# Fitting an antibody to the surface of a helical bundle

A helical surface keeps most of its backbone hydrogen bonds to itself, so a binder must work largely with side chains. This site mixes alanine, leucine and methionine with glutamate, glutamine and histidine, and the problem is to cover the nonpolar groups without stranding the polar ones. The target is a four helix bundle protein from Flavobacteriales, and the binder is an antibody Fv.

Target sequence: MRFTSKSDLLLPLHHIQRAIHAFFAEVNEQALQLIMHHPECEAEAQRIVRKSNSLLRQHIGTFKSTLWQTNTDSAALKKLCNDAQTDSLKLLRRIQQAAANPEAFAAARPTNKKA

Starting design: VH: QVQLVQSGAEVKKTGSSVKVSCKASGYNVSDGLVHWVRQAPGQALEWMGHFFPSYGMLKYNDKFKGRVTLTVDRSMSTAYMELSSLRSEDTAMYYCKTVYKKRDYWGQGTMVTVSS VL: DIVMTQSPDSLAVSLGERATINCKSSQSFFGGLKIPPRVTWYQQKPGQPPKLLIYWTSIRGSGVPDRFSGSGSGTDFTLTISSLQAEDVAVYYCQNLGSSGYTFGQGTKVEIK

Co-folded model of the target and the binder:
């Protein structure tokens, strides 16, 4: 599918941006649950949240760059969503691994907590 | 020995607001994730929202559409749930809860009765 | 708007027998993609707050007896009580834990036959 103007893209792009945010919000919610159930994993959970926030910024940046290209199509939009979801699922798997073996991740305490 | 103690029962008229408190001991409430759950008499549990102040996480059940406000007072180690524009179907037992080290901790519940 | 549907609504089981409670989640989609649900199971006795049994589908809470186990994949989840005891008479709830909401199932009442 080819779009004829930037205004034709506003509704689909808004939904895509919301989807990308939702993938990484899920990661962050699950990481906080990991902290509560397994406080010994707090350092790993915090590393996962930092990576999640970095990846979110990266994917939103790629999304905004794609918006300014003259030939954006439906395949490019699908790739943006797929790439973001793939990264979020990798982080969810890291959370699962820590929950399954918390002793392996208990080596360090965080030096401060971010509000 | 985490403990959550809630404020007492409330009787309210439709259209008013209620603010339920939940005082945490054994930890400061701002350092944990506090959930609010309600249960109408004889009905299923219903999640209202949660707040984790130290991580800035605040989430509401969309069913309540801005009628719920969750806050925390760090100095008092107390969480609050305020429900505005009360309706008769808001009559329920209201609970706060948290989780720590694979165990949950619930407040004793606050019965809120809404009548016209 | 994830929906959690439990079955059965009530269940009568003889002491020492197996009780099985099912919970099915609806799926949520973002751009045609799925976020896998995770479930928590609670036990609630009359006049008491609920008590955590199982979190993240299969992990027993602290102090929860070994007769309680959870399993599931995709959208289908199960709580199993391997040998029902008199103190297990209660209502059991599943709950979704995820970005689409923390929705509870409608509950399953377990009784002694």
């Amino acid at each position: 599918m080819r779009f004829t103007s930037k205004s034709d893209l506003l509704l689909p792009l808004h939904h895509i941006q919301r989807a990308i945010h939702a993938f990484f919000a899920e990661v962050n919610e699950q990481a906080l649950q990991l902290i509560m159930h397994h406080p010994e994993c707090e350092a790993e959970a915090q590393r996962i949240v930092r990576k999640s926030n970095s990846l979110l910024r990266q994917h939103i940046g790629t999304f905004k760059s794609t918006l300014w290209q003259t030939n954006t199509d439906s395949a490019a939009l699908k790739k943006l969503c797929n790439d973001a979801q793939t990264d979020s699922l990798k982080l969810l798997r890291r959370i699962q691994q820590a929950a399954a073996n918390p002793e392996a991740f208990a080596a360090a305490r965080p030096t401060n907590k971010k509000a | 020995q985490v403990q959550l103690v809630q404020s007492g029962a409330e009787v309210k008229k439709t259209g008013s607001s209620v603010k339920v408190s939940c005082k945490a001991s054994g930890y400061n409430v701002s350092d944990g994730l506090v959930h609010w759950v309600r249960q109408a008499p004889g009905q299923a549990l219903e999640w209202m929202g949660h707040f984790f102040p130290s991580y800035g996480m605040l989430k509401y059940n969309d069913k309540f559409k801005g009628r719920v406000t969750l806050t925390v007072d760090r100095s008092m180690s107390t969480a609050y749930m305020e429900l505005s524009s009360l309706r008769s179907e808001d009559t329920a037992m209201y609970y706060c809860k948290t989780v720590y080290k694979k165990r949950d901790y619930w407040g004793q519940g606050t019965m809120v009765t809404v009548s016209s | 708007d994830i929906v959690m549907t439990q079955s059965p609504d009530s269940l009568a089981v003889s002491l020492g027998e197996r009780a099985t409670i099912n919970c099915k989640s609806s799926q949520s989609f973002f751009g045609g993609l799925k976020i896998p649900p995770r479930v928590t199971w609670y036990q609630q006795k009359p006049g008491q707050p609920p008590k955590l049994l199982i979190y993240w589908t299969s992990i027993r809470g602290s102090g929860v007896p070994d007769r309680f186990s959870g399993s599931g994949s995709g959208t289908d989840f199960t709580l199993t009580i391997s040998s029902l005891q008199a103190e297990d008479v209660a209502v059991y709830y599943c709950q979704n834990l995820g970005s689409s909401g923390y929705t509870f199932g409608q509950g399953t009442k377990v009784e002694i036959k």

All structures and effects here come from comparing predicted complexes, and none is measured. Numbering is sequential along each chain. Binder residues carry VH or VL, and unprefixed residues belong to the target.

## 1. VH Y55W

The binder with VH Y55W is predicted to underperform the running best, here the starting design. The CDR-H2 tyrosine lies against target L32 and I35 and hydrogen-bonds to E42 and Q46. Tryptophan keeps that packing and adds A31 and V49, but loses the hydrogen bonds, which the extra nonpolar contact apparently does not repay.

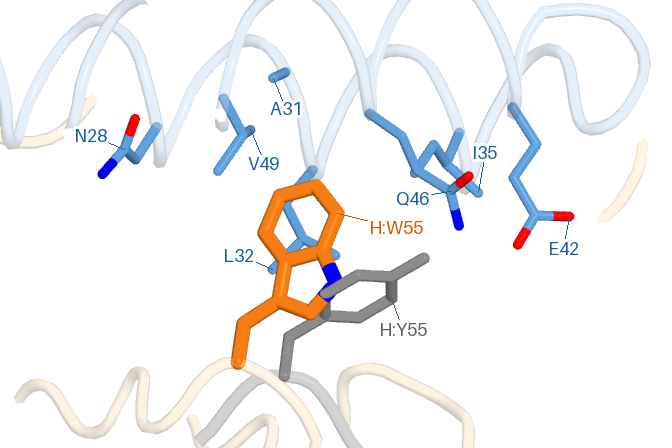
VH Y55W near target L32, I35, E42 and Q46, with the old side chain gray, the new one orange and target residues blue. In every panel, a dashed line is a polar contact in that particular model; the text counts only contacts that most of the models share.

## 2. VH K102R

VH K102R produces tighter predicted binding than the running best. Both side chains rest on target H38, but with arginine this CDR-H3 position also makes a backbone-to-backbone hydrogen bond with H37. The charge is unchanged, so the gain may come from better seating of the loop. The edit is carried forward.

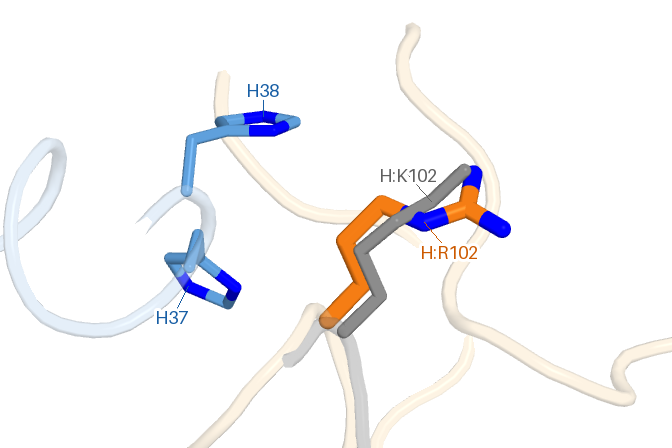
VH K102R beside target H37 and H38.

## 3. VH Y55W

On this new background, the VH Y55W variant is thought to be less able to bind. Again the indole reaches target A31 and V49 while giving up the hydrogen bonds to E42 and Q46. Tyrosine stays.

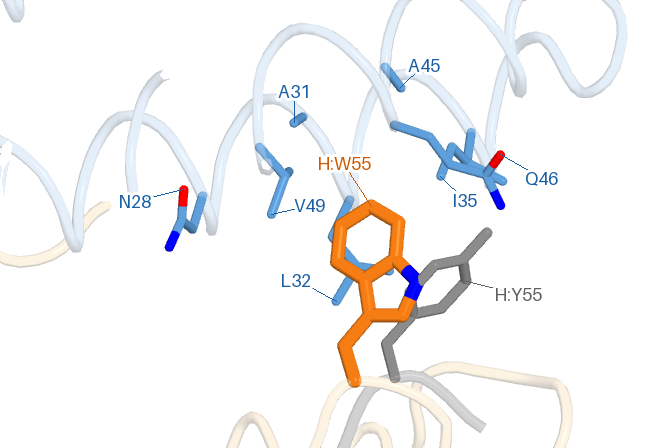
VH Y55W among target A31, L32, I35, Q46 and V49.

## 4. VH V99P + VL S99F

Introducing VH V99P + VL S99F raises the predicted affinity. In CDR-H3, valine touches target H37, whereas proline covers both M36 and H37. In CDR-L3, phenylalanine gives up serine's side-chain hydrogen bond to E26, keeps the backbone one, and extends the packing from A25 and E26 to A22. Small alanines plausibly leave room for a ring to lie against the helix. Both edits are kept, though their contributions cannot be separated.

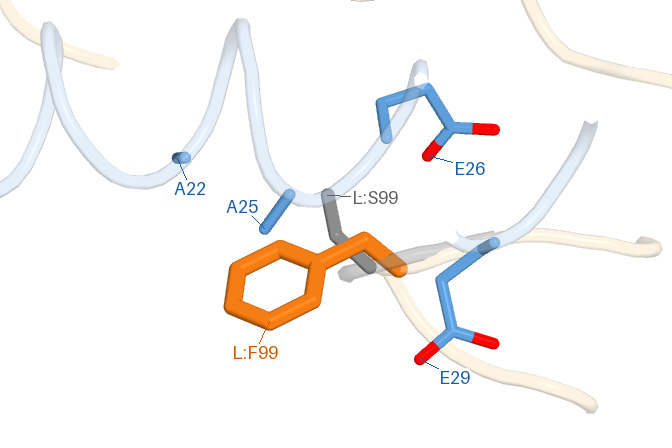
VL S99F with target A22, A25, E26 and E29.

## 5. VH P99L

The binder with VH P99L is predicted to fall far short of the running best. Proline sits against target M36 and H37, but with leucine the complex cannot be placed reliably, so there are no new contacts to read. Since valine is also accommodated, leucine's greater reach may be the trouble.

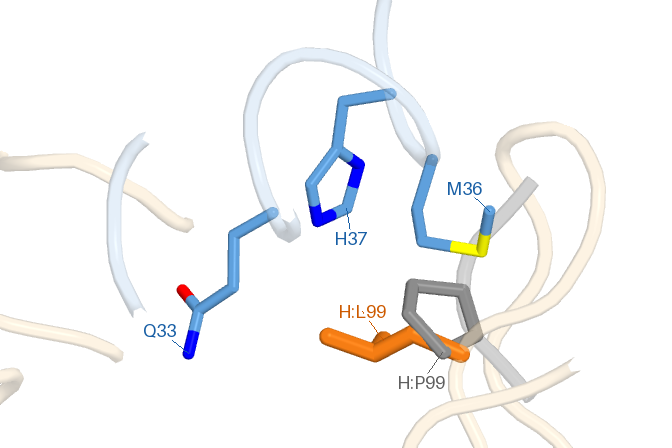
VH P99L near target Q33, M36 and H37.

## 6. VH G32L

VH G32L gives tighter modelled binding than the running best. Like the glycine, this CDR-H1 leucine only grazes target M36. Elsewhere, VH Y100 gains contact with M36 and VL R38 with Q30, so the benefit may be indirect, through loop shape. The edit is carried forward.

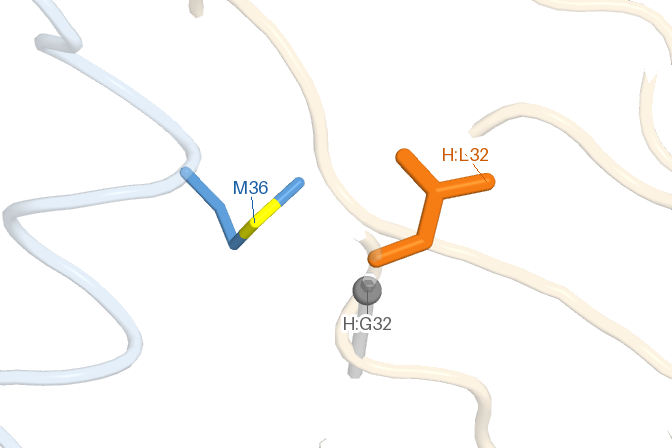
VH G32L beside target M36.

## 7. VL F30L

The VL F30L variant is expected to be less able to bind. The CDR-L1 phenylalanine spans target A19 and A22, while leucine reaches only A22, and VL I35 loses its own contact there. A broad ring seems the better cover for this alanine patch.

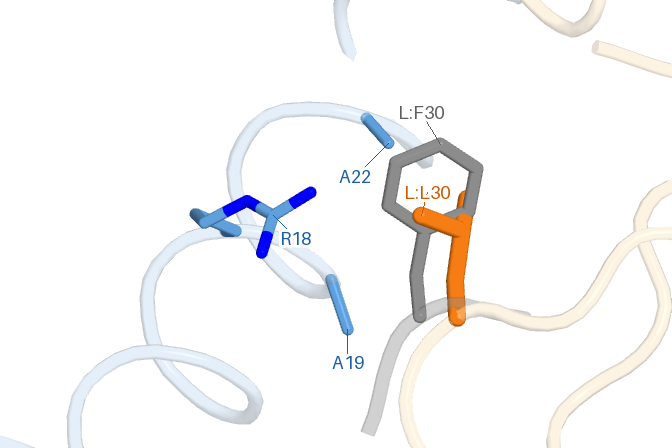
VL F30L with target R18, A19 and A22.

## 8. VL G31S

Introducing VL G31S lowers the predicted affinity. Glycine skims target H15, I16, A19 and C81, whereas serine has no consistent contact, and VL I35 again leaves A22. Even a small side chain may hinder the close approach of CDR-L1, or the loop may need glycine's backbone freedom.

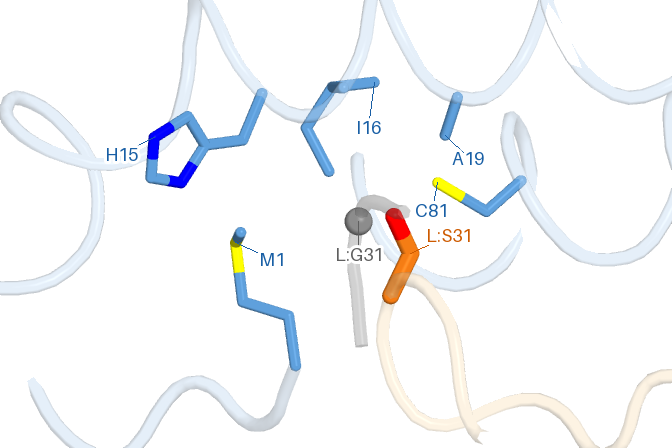
VL G31S near target H15, I16, A19 and C81.

## 9. VH G56D

The binder with VH G56D roughly matches the running best in the prediction. Neither residue holds a contact with the target, so the added carboxylate has no evident partner. CDR-H3 contacts shift without net benefit, and the edit is not kept.

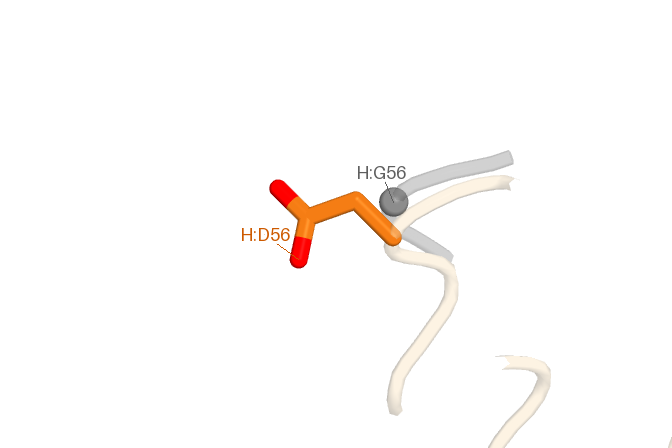
VH G56D, with no target residue close enough to be drawn.

## 10. VH L32N + VH K59T

VH L32N + VH K59T produces looser predicted binding than the running best. Asparagine makes firmer contact with target M36 than leucine does, and threonine hydrogen-bonds to E29, which the lysine by now only brushes. These local gains do not explain the decline. Losing a positive charge near E29, or the VL R38 contact with Q30, could matter, but neither edit can be singled out.

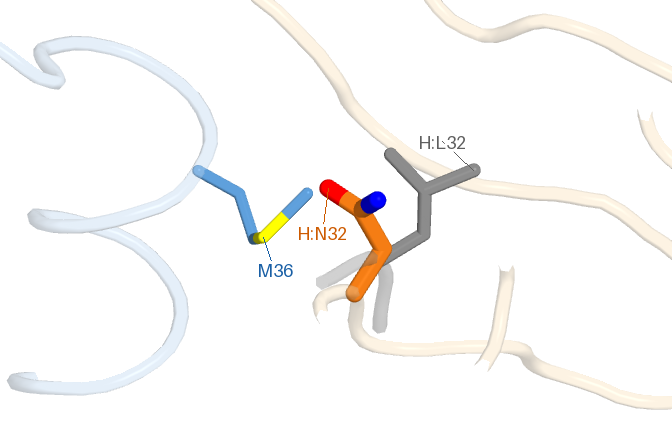
VH L32N beside target M36.

## 11. VL L97N

The VL L97N variant is thought to bind about as well as the running best. This CDR-L3 position keeps its backbone hydrogen bond to target Q30, and the new amide adds one to Q33. Such a bond may do little more than replace one to water, and VH contacts with N28 and L32 slip meanwhile. Leucine stays.

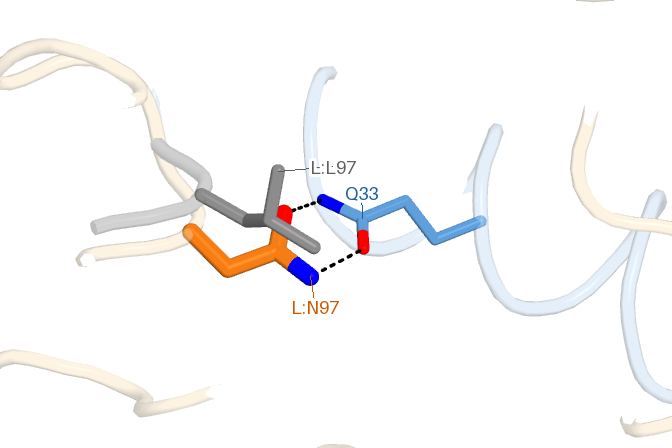
VL L97N with target Q33.

## 12. VL F30L + VL P37I

Introducing VL F30L + VL P37I lowers the computed affinity. Leucine now touches target H15 in place of the ring's A19 and A22, while neither proline nor isoleucine at VL 37 engages the target. The result fits the earlier cost of VL F30L alone, and leaves the isoleucine's own effect unclear.

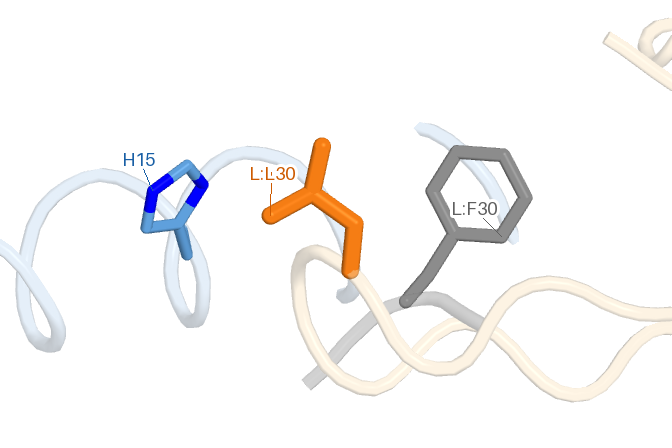
VL F30L near target H15, with the old binder laid onto the new pose.

## 13. VH M57W + VL K34P

The binder with VH M57W + VL K34P is predicted to be about level with the running best. Tryptophan keeps methionine's contacts with target N28 and L32, adds A25 and E29, and hydrogen-bonds to E29. Proline loses the lysine's backbone hydrogen bond to Q85. A gain and a loss may cancel, or both may be negligible. Neither edit is kept.

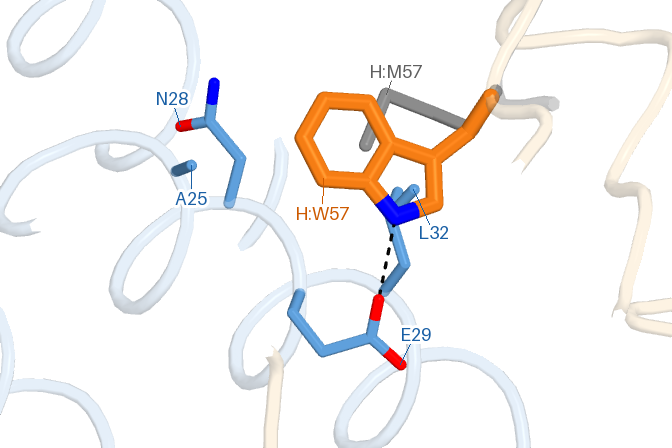
VH M57W with target A25, N28, E29 and L32.

## 14. VH D31K + VL L97N

VH D31K + VL L97N gives modelled binding roughly equivalent to the running best. At VH 31, aspartate and lysine both merely graze target M36, while the VL asparagine again bonds to Q30 and Q33. Since VL L97N alone changes little, the charge reversal probably does too. The pair is dropped.

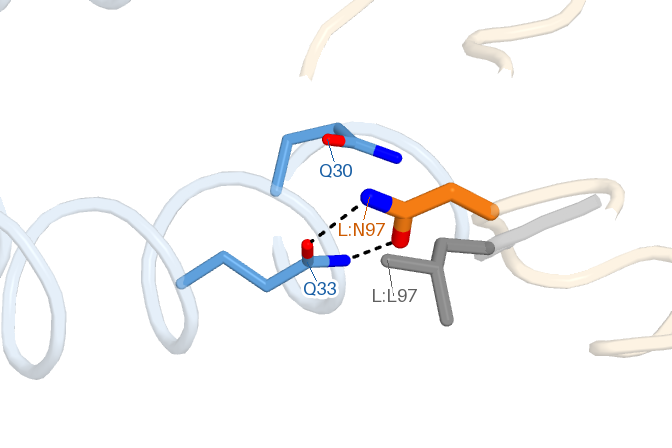
VL L97N with target Q30 and Q33.

## 15. VH Y55W

This time the VH Y55W variant is thought to be about as able to bind as the running best. It makes the same exchange, giving up hydrogen bonds to target E42 and Q46 for contact with A31 and V49. The contacts do not show why this background tolerates it better. The trade is at best even, and tyrosine stays.

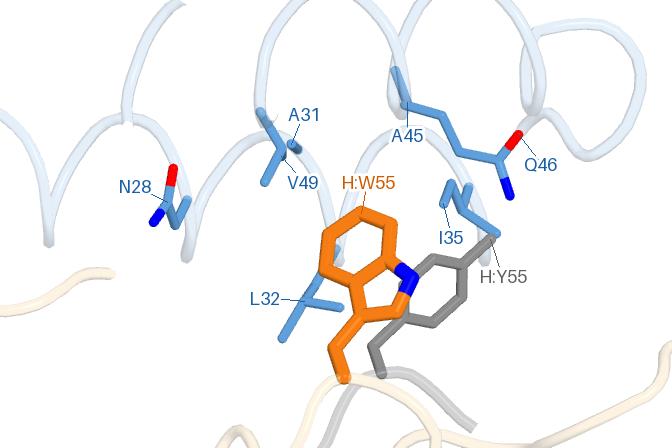
VH Y55W near target A31, L32, I35, Q46 and V49.

## 16. VH S54G

Introducing VH S54G leaves the predicted affinity about where it is. The CDR-H2 serine has only a glancing contact with target K114, and glycine has none that persists. The hydroxyl appears to contribute little, and the edit is not kept.

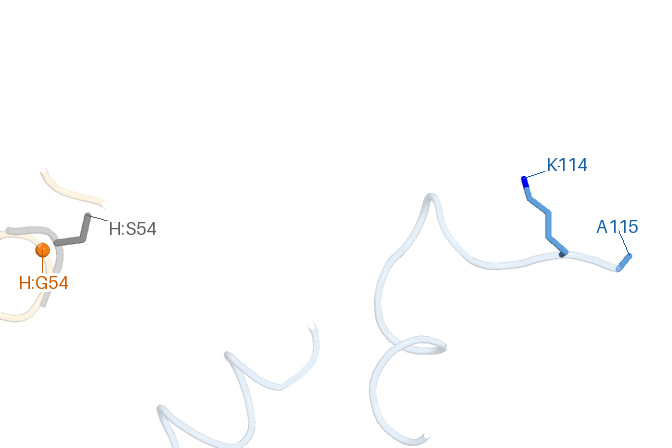
VH S54G near target K114 and A115.

## The final design

The best design overall is candidate 6, which carries VH G32L + VH V99P + VH K102R + VL S99F. It is predicted to bind far better than the start, with a confidently modelled interface.

Final design: VH: QVQLVQSGAEVKKTGSSVKVSCKASGYNVSDLLVHWVRQAPGQALEWMGHFFPSYGMLKYNDKFKGRVTLTVDRSMSTAYMELSSLRSEDTAMYYCKTPYKRRDYWGQGTMVTVSS VL: DIVMTQSPDSLAVSLGERATINCKSSQSFFGGLKIPPRVTWYQQKPGQPPKLLIYWTSIRGSGVPDRFSGSGSGTDFTLTISSLQAEDVAVYYCQNLGFSGYTFGQGTKVEIK

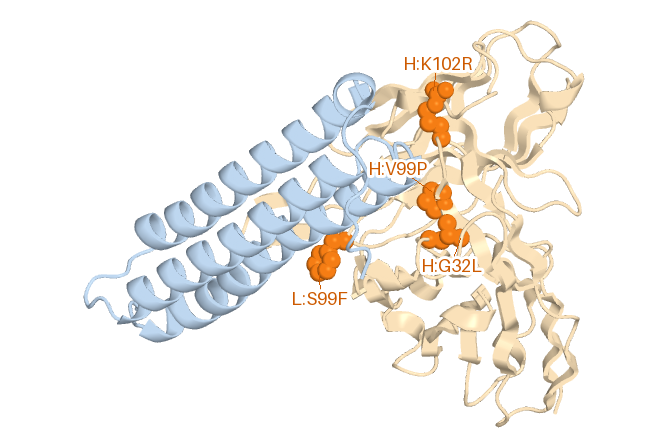
The final complex, with the target pale blue, the binder pale orange and side chains that differ from the start as orange spheres.

## What this target wants

The predictions favor aromatic cover on the alanine patch, with VL F30 over target A19 and A22, and VL F99 over A22 and A25, although the latter is tested only alongside VH P99. Between target L32 and the polar pair E42 and Q46, they favor VH Y55, which offers both a ring and a hydroxyl. VH L33 and VH F52 add nonpolar cover on L32 and M36, and VL W56 lies on L34, I95 and A99, but these positions are never varied.

Around target M36, H37 and H38, the preference is for a compact residue at VH 99, arginine at VH 102 and leucine over glycine at VH 32, with CDR-H3 hydrogen-bonding to the target's backbone.

The predictions argue most strongly against leucine at VH 99, and also against leucine at VL 30 and serine in place of VL G31. Tryptophan at VH 55 offers no advantage, and neither do the peripheral charge changes tried. An extra hydrogen bond to target E29 or Q33 is not in itself a sign of better predicted binding.